Tuning a nanobody against D-alanyl carrier protein

The site on this D-alanyl carrier protein from Listeriaceae mixes greasy side chains with polar and charged ones across helices and loops. The chemical problem is to cover such a surface while compensating any polar group that loses its water. All structures and binding effects here come from computation rather than experiment.

Target sequence: MAFREDVLEILEEITESEEVVENTSVHLFDEGLLDSMATVQLLIEVESRLGITVPVSEFDRDEWATPDQIIAKLEELK

Starting nanobody: EVQLVESGGGVVQPGGSLRLSCAASGFTVGDYLMYWYRQAAGIERELIASIFNPDLIDYVDSVKGRFTISRDNSENTMYLQMNSLRAEDTGLYYCAKIPPFGGPVSPAQLIERSVWGQGTLVTVSS

This is the structural model for those sequences.
Amino acid sequence: MAFREDVLEILEEITESEEVVENTSVHLFDEGLLDSMATVQLLIEVESRLGITVPVSEFDRDEWATPDQIIAKLEELK
Amino acid sequence: EVQLVESGGGVVQPGGSLRLSCAASGFTVGDYLMYWYRQAAGIERELIASIFNPDLIDYVDSVKGRFTISRDNSENTMYLQMNSLRAEDTGLYYCAKIPPFGGPVSPAQLIERSVWGQGTLVTVSS
């Protein structure tokens, strides 16, 4: 199973941008690709499609800033 | 039962300040995305500020630099500090909590499915 590709697909759908797949080091919030509401959508999709529950209190803008960081954090939680 | 009760609205002159409170029960305010929404007469409701956590806060452009959203977990209350108020800020202000999760949703569906308070009226007039 391609966990990384699954997370990237979700991110591409949420951000409506190929940049998150093409540059997995892009700073999502600084570049305007994510905001508070989109982050909620991400966590909903991650729970729905991957079975991973992320409490709001665990999410951190600085530690969850890039696609690579998000993938790593979700790996820790799965 | 989840409940939200807004307070702090009132009548204020242009340039004035108000602090709105959103007292929560049935959940911990720090665990959920919460936001403020306003509705003026004859206008559709507008999301104006949201707080995911202290490092992830968003504002609509028309209030940036004037409004500050915050939470106080010890009081289980969310606040909206409104400075430099303008006539166009007049409206009914609601706080809201993100809905329980259940499948893919759009931003509009998130708003529709949210838990809402009953609102507090802010009037900015001379």
């Amino acid at each position: 199973m391609a966990f990384r590709e699954d997370v990237l697909e979700i991110l591409e759908e949420i951000t409506e941008s190929e940049e998150v797949v093409e540059n997995t080091s892009v700073h999502l919030f600084d570049e305007g690709l994510l905001d508070s509401m989109a982050t909620v959508q991400l966590l909903i999709e991650v729970e729905s499609r991957l079975g991973i529950t992320v409490p709001v209190s665990e999410f951190d803008r600085d530690e969850w800033a890039t696609p690579d960081q998000i993938i790593a954090k979700l790996e820790e939680l799965k | 039962e989840v409940q939200l009760v807004e307070s702090g609205g009132g009548v204020v002159q242009p340039g004035g300040s108000l602090r709105l409170s959103c007292a929560a029960s049935g959940f911990t305010v720090g665990d959920y995305l919460m936001y403020w929404y306003r509705q003026a007469a004859g206008i559709e409701r507008e999301l104006i500020a949201s707080i995911f956590n202290p490092d992830l806060i968003d504002y609509v452009d028309s209030v940036k630099g004037r409004f500050t959203i915050s939470r106080d977990n010890s009081e289980n209350t969310m606040y909206l500090q409104m400075n430099s108020l303008r006539a166009e800020d007049t409206g009914l202000y609601y706080c809201a909590k993100i809905p329980p999760f259940g499948g893919p949703v759009s931003p509009a569906q998130l708003i529709e499915r949210s838990v809402w308070g009953q609102g507090t009226l802010v009037t900015v007039s001379s």

Numbering is sequential along each chain, not by an antibody scheme. Each variant is compared with the parent sequence, the best design so far.

Q: The starting nanobody cannot be placed reliably on the target, so the contacts of its CDR3 residue Pro107 are unknown. What's the likely effect of mutating proline 107 to arginine?

A: Likely a gain in binding. Arg107 forms a salt bridge with target Asp35 and lies against Met37, which probably helps anchor the loop. The mutation is kept.

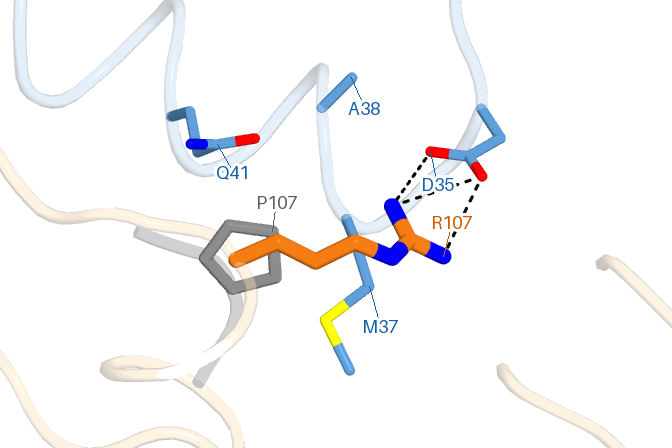
Proline 107 to arginine, with the old side chain gray, the new one orange, and target Asp35, Met37, Ala38 and Gln41 blue. Only one of the repeated predictions is pictured each time, with dashes for its possible hydrogen bonds; some don't hold up in repeat predictions, and the text doesn't count them.

Q: Binder Asp58, in CDR2, hydrogen-bonds to the side chain and backbone of target Ser36. Is aspartate 58 to threonine likely to hurt the interaction?

A: Yes, it likely hurts badly. No dependable binding position emerges, perhaps because threonine cannot reproduce the carboxylate's hydrogen bonds.

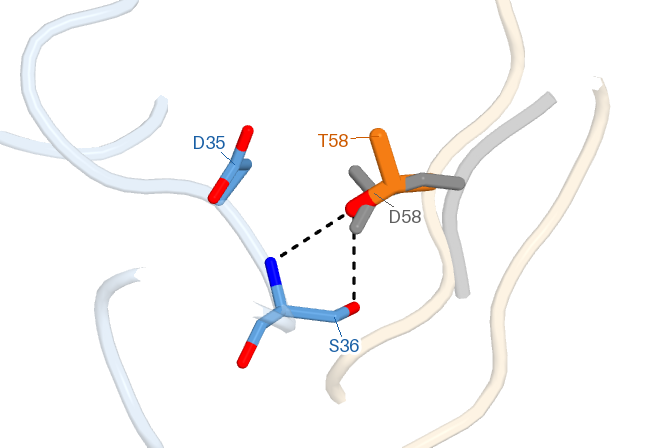
Aspartate 58 to threonine, with target Asp35 and Ser36.

Q: Binder Ile111, in CDR3, rests on target Met37. Does isoleucine 111 to leucine give tighter, looser or the same binding?

A: Looser, by prediction. Leucine still meets Met37, but binder Asn53 loses its hydrogen bond to the target Val56 backbone, and binder Asp55 approaches target Arg61 and the like-charged Asp62. The altered branching may shift the binder.

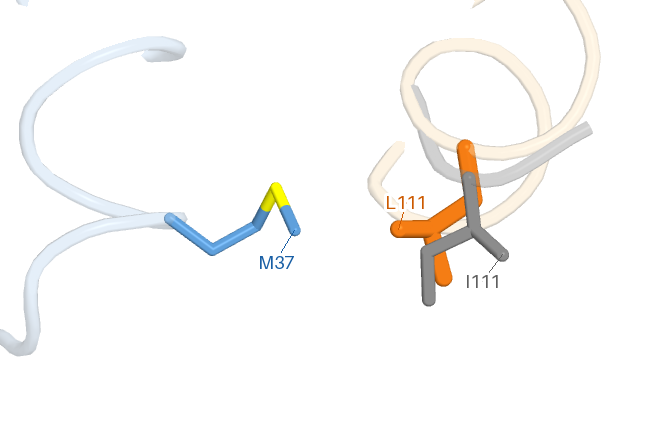
Isoleucine 111 to leucine, with target Met37.

Q: Binder Phe52, in CDR2, nestles among target Thr39, Val40, Leu43, Val56 and Phe59. In which direction, if any, does phenylalanine 52 to leucine move binding?

A: No clear change is predicted. Leucine keeps only Thr39 and Val56, binder Asn53 loses its bond to Val56, and binder Asp55 nears target Asp62. A smaller hydrophobic residue apparently suffices, but the parent sequence stays.

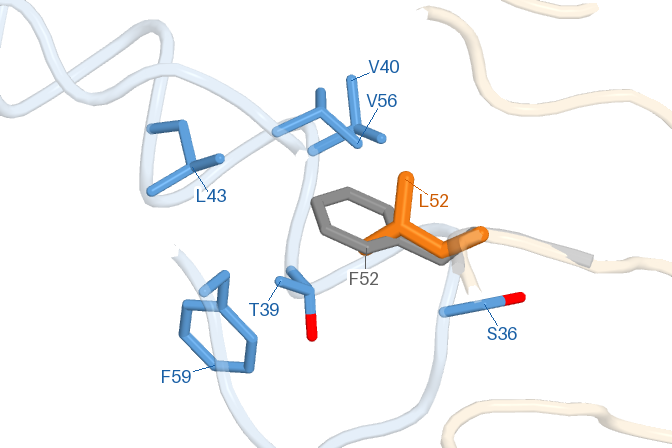
Phenylalanine 52 to leucine, with target Thr39, Val40, Leu43, Val56 and Phe59.

Q: Binder Leu56, in CDR2, contacts target Phe29, Ser36, Thr39 and Phe59. Is leucine 56 to aspartate a help, a hindrance or neither?

A: A large predicted hindrance, leaving no reliable model of the complex. Burying a charge beside two phenylalanines is probably too costly.

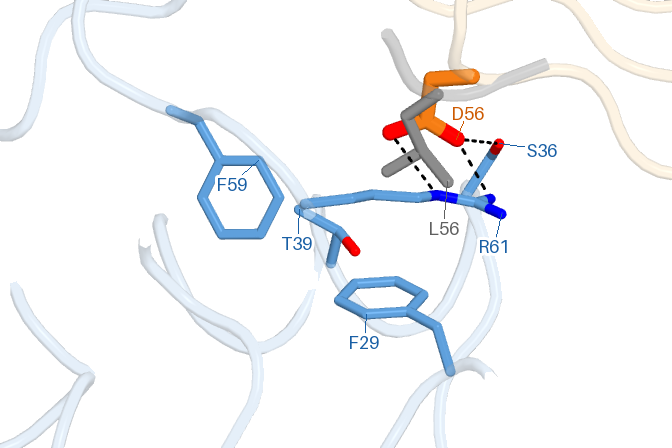
Leucine 56 to aspartate, with target Phe29, Ser36, Thr39 and Phe59.

Q: Binder Ser50, in CDR2, hydrogen-bonds to target Ser36. What's the likely effect of serine 50 to tyrosine?

A: Likely a large loss in binding. The nanobody's placement becomes uncertain, suggesting that a ring cannot fit where the small serine sits.

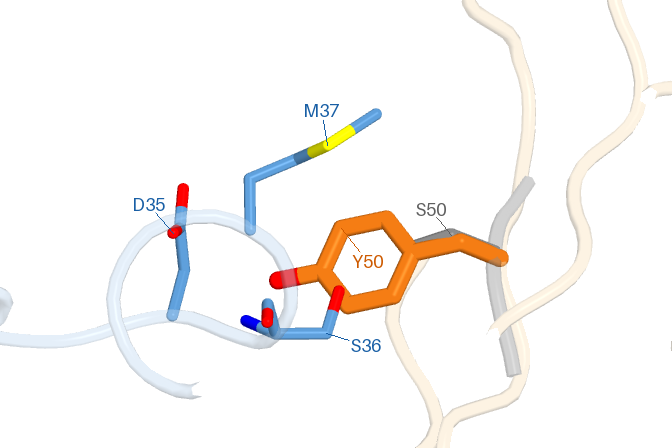
Serine 50 to tyrosine, overlaid on the parent's pose, with target Asp35, Ser36 and Met37.

Q: Binder Asp55, in CDR2, sits near the like-charged target Asp60, while binder Phe101, in CDR3, touches target Ile44. Are aspartate 55 to serine and phenylalanine 101 to leucine together likely to hurt?

A: No, they should actually help. Ser55 contacts Asp60 and hydrogen-bonds to the target Arg61 backbone, while Leu101 retains Ile44. Relief of repulsion is plausible, though neither mutation is tested alone. Both are kept.

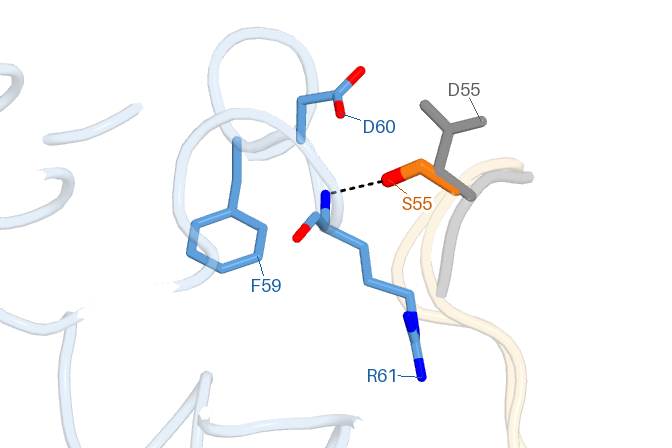
Aspartate 55 to serine, with target Phe59, Asp60 and Arg61.

Q: Binder Ser106, in CDR3, only grazes target Gln41. What is the verdict on serine 106 to threonine: tighter, looser or the same?

A: About the same, as modelled. Threonine also just brushes Gln41, so its extra methyl seems to add little. Serine stays.

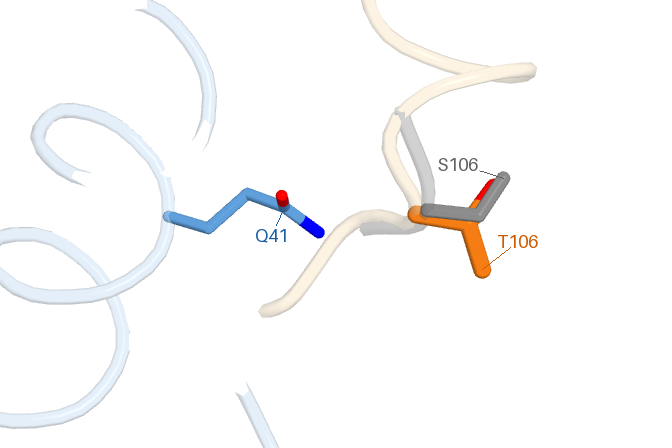
Serine 106 to threonine, with target Gln41.

Q: Binder Leu56 now touches target Phe29, Ser36, Thr39, Phe59 and Arg61. Which way, if any, does leucine 56 to phenylalanine move binding?

A: Sharply downward, by prediction. The ring keeps those neighbors and adds target Asp35, but binder Ser55 loses its hold on target Asp60 and Arg61, and binder Phe52 trades target Leu43 for Ser36. The extra bulk may displace CDR2.

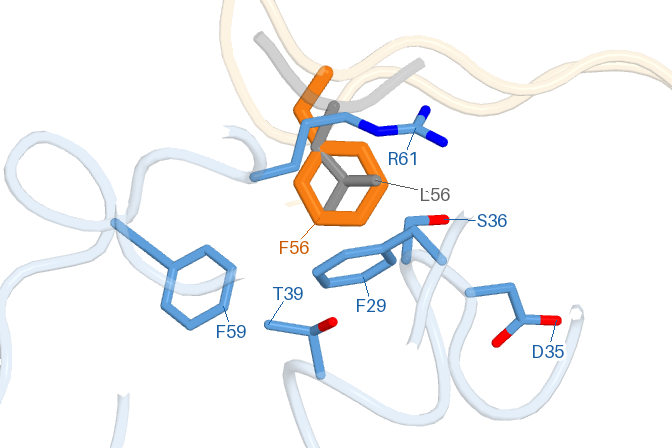
Leucine 56 to phenylalanine, with target Phe29, Asp35, Ser36, Thr39, Phe59 and Arg61.

Q: Binder Phe52 covers the target patch around Val40, Leu43 and Phe59. Is phenylalanine 52 to glutamate a help, a hindrance or neither?

A: A severe hindrance is expected. Glutamate retains only target Val56. Backbone hydrogen bonds appear elsewhere, but binder Ser50 and Asn53 lose their bonds to target Ser36 and Val56. A carboxylate probably suits this greasy patch poorly.

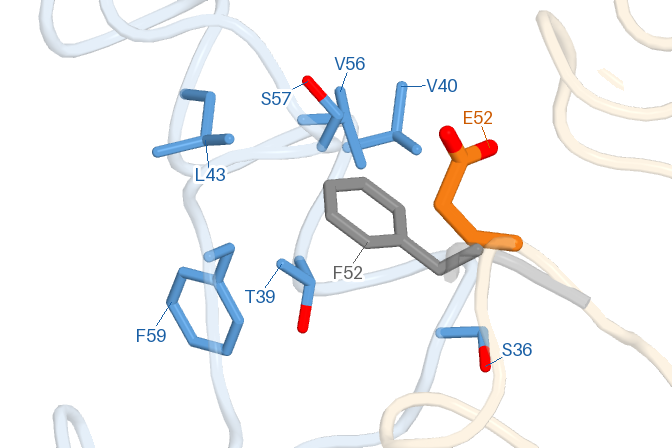
Phenylalanine 52 to glutamate, with target Thr39, Val40, Leu43, Val56 and Phe59.

Q: Binder Asp58 hydrogen-bonds to target Ser36 while lying against the like-charged Asp35. What's the likely effect of aspartate 58 to lysine?

A: Likely a large loss in binding. Lysine merely skims both residues and forms no salt bridge. The hydrogen bonds apparently outweigh any repulsion from Asp35.

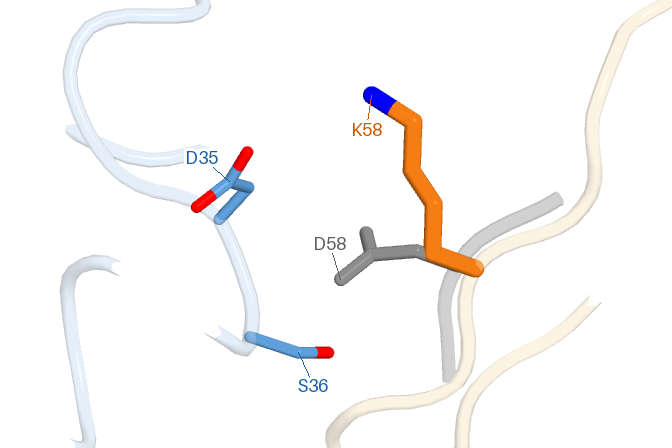
Aspartate 58 to lysine, with target Asp35 and Ser36.

Q: Binder Gly102, in CDR3, makes no lasting target contact. Is glycine 102 to arginine likely to hurt the interaction?

A: No, it should help. Arginine only brushes target Ile44 and Ser48, but the backbone of binder Gly103 gains a hydrogen bond to Ser48, while binder Pro104 leaves target Glu45. The benefit may come from reshaping the loop. The mutation is kept.

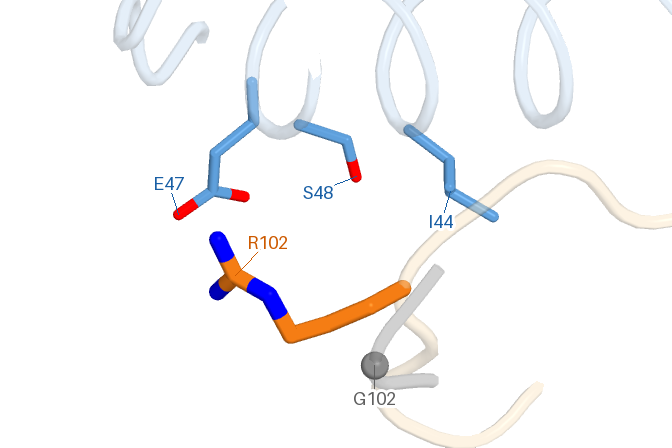
Glycine 102 to arginine, with target Ile44, Glu47 and Ser48.

Q: Binder Tyr35, in CDR1, leans on target Met37, and binder Phe52 covers its hydrophobic patch. Do tyrosine 35 to histidine and phenylalanine 52 to proline together give tighter, looser or the same binding?

A: Much looser, by prediction, with no trustworthy binding position. Lost packing or a proline-distorted CDR2 could be responsible, but the two mutations cannot be judged separately.

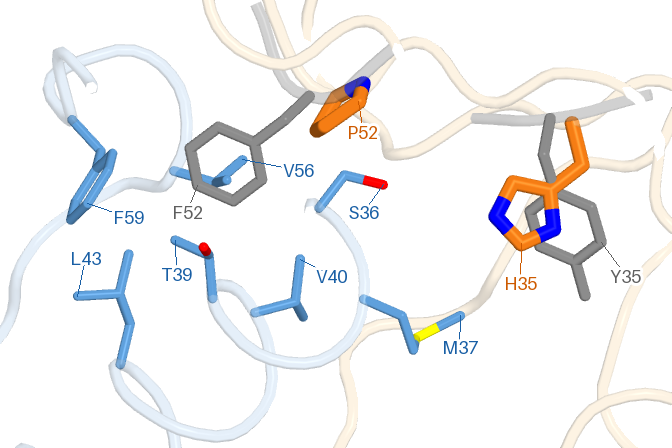
Phenylalanine 52 to proline and tyrosine 35 to histidine, with target Met37, Val40, Leu43, Val56 and Phe59.

Q: Binder Ser55 touches target Asp60 and bonds to the Arg61 backbone. In which direction, if any, does serine 55 to glutamate move binding?

A: Downward: predicted binding deteriorates. Both contacts vanish and glutamate sits near target Asp62, consistent with this acidic loop repelling a negative charge.

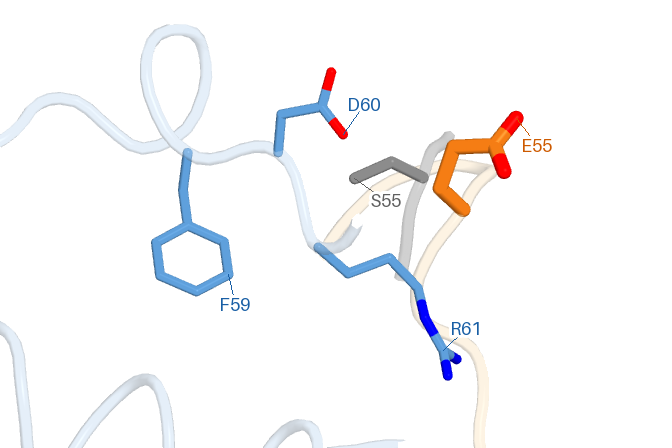
Serine 55 to glutamate, with target Phe59, Asp60 and Arg61.

Q: Binder Leu110, in CDR3, presses against target Met37, Val40 and Gln41. Is leucine 110 to valine a help, a hindrance or neither?

A: A major predicted hindrance. Valine makes no persistent contact, probably because it is too short. Binder Ile98 also shifts from Met37 to Val40, and binder Gly103 loses its bond to target Ser48.

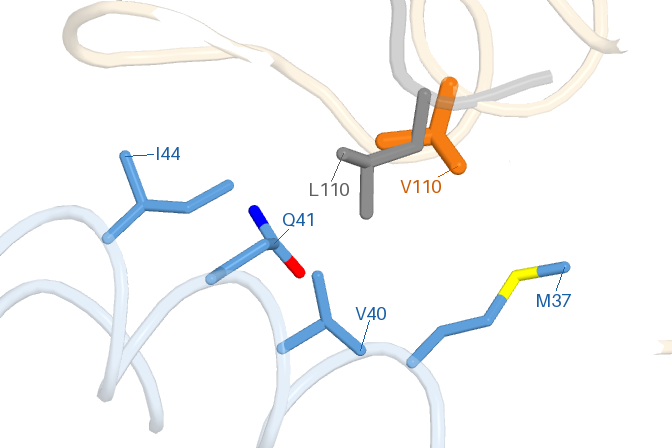
Leucine 110 to valine, with target Met37, Val40, Gln41 and Ile44.

Q: In the current parent sequence, Phe52 still contacts target Thr39, Val40, Leu43, Val56 and Phe59. What's the likely effect of phenylalanine 52 to leucine here?

A: Likely no real change. Leucine holds Thr39, Val56 and Phe59, apparently enough of the patch. Phenylalanine stays.

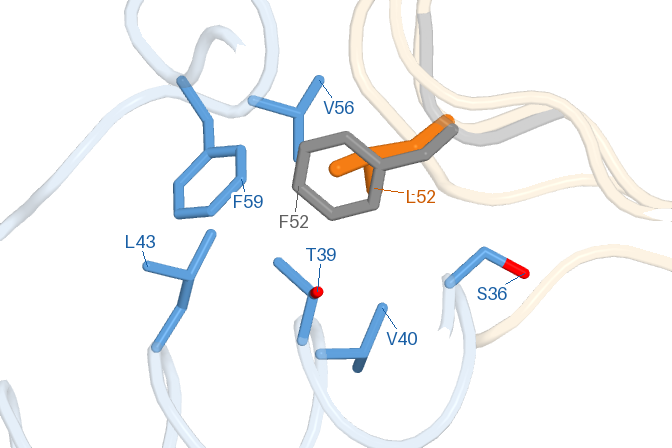
Phenylalanine 52 to leucine, with target Thr39, Val40, Leu43, Val56 and Phe59.

Q: Binder Arg102 lightly touches target Ile44 and Ser48. Is arginine 102 to lysine likely to hurt?

A: No, the predicted interaction stays about the same. Lysine makes the same glancing contacts, suggesting that either long, positive side chain serves. Arginine stays.

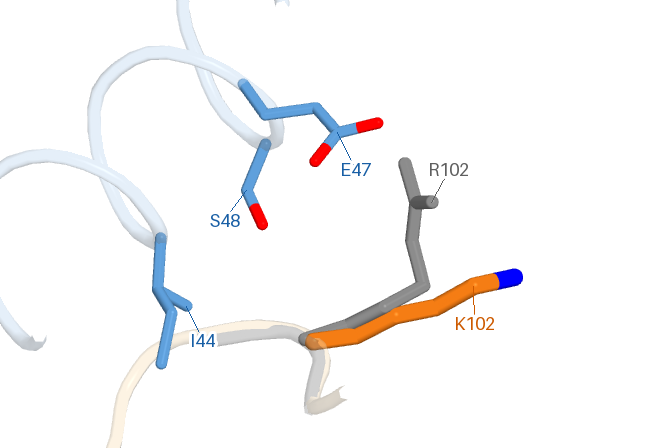
Arginine 102 to lysine, with target Ile44, Glu47 and Ser48.

The best design overall carries aspartate 55 to serine, phenylalanine 101 to leucine, glycine 102 to arginine and proline 107 to arginine. It is predicted to bind far better than the start, with moderate confidence in the modelled interface.

Final sequence: EVQLVESGGGVVQPGGSLRLSCAASGFTVGDYLMYWYRQAAGIERELIASIFNPSLIDYVDSVKGRFTISRDNSENTMYLQMNSLRAEDTGLYYCAKIPPLRGPVSRAQLIERSVWGQGTLVTVSS

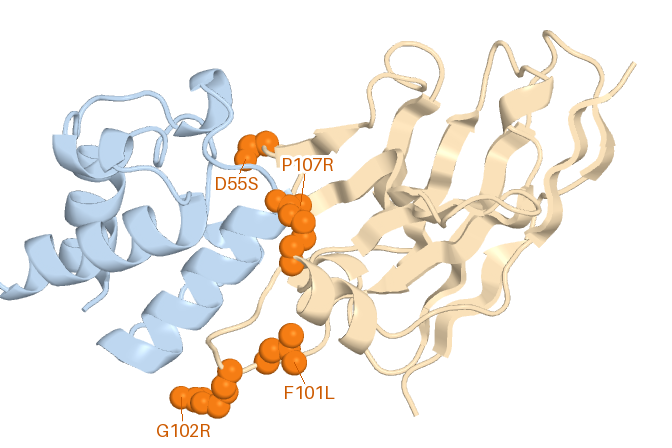
The final complex, with the target pale blue, the binder pale orange and side chains that differ from the start as orange spheres.

Against this target, the predictions favor hydrogen bonds to target Ser36 from a small serine at binder position 50 and an aspartate at 58, plus an arginine at 107 to pair with target Asp35. Hydrophobic contact comes from phenylalanine or leucine at binder position 52 and leucines at 56 and 110, with binder Leu33, Tyr35 and Ile98 surrounding target Met37. Toward the edges, they favor a neutral serine at binder position 55 and arginine or lysine at 102, while 106 accepts serine or threonine.

In the binder, the predictions argue against negative charge at 52, 55 or 56, aromatic bulk at 50 or 56, threonine or lysine at 58, a shorter side chain at 110, and leucine in place of isoleucine at 111.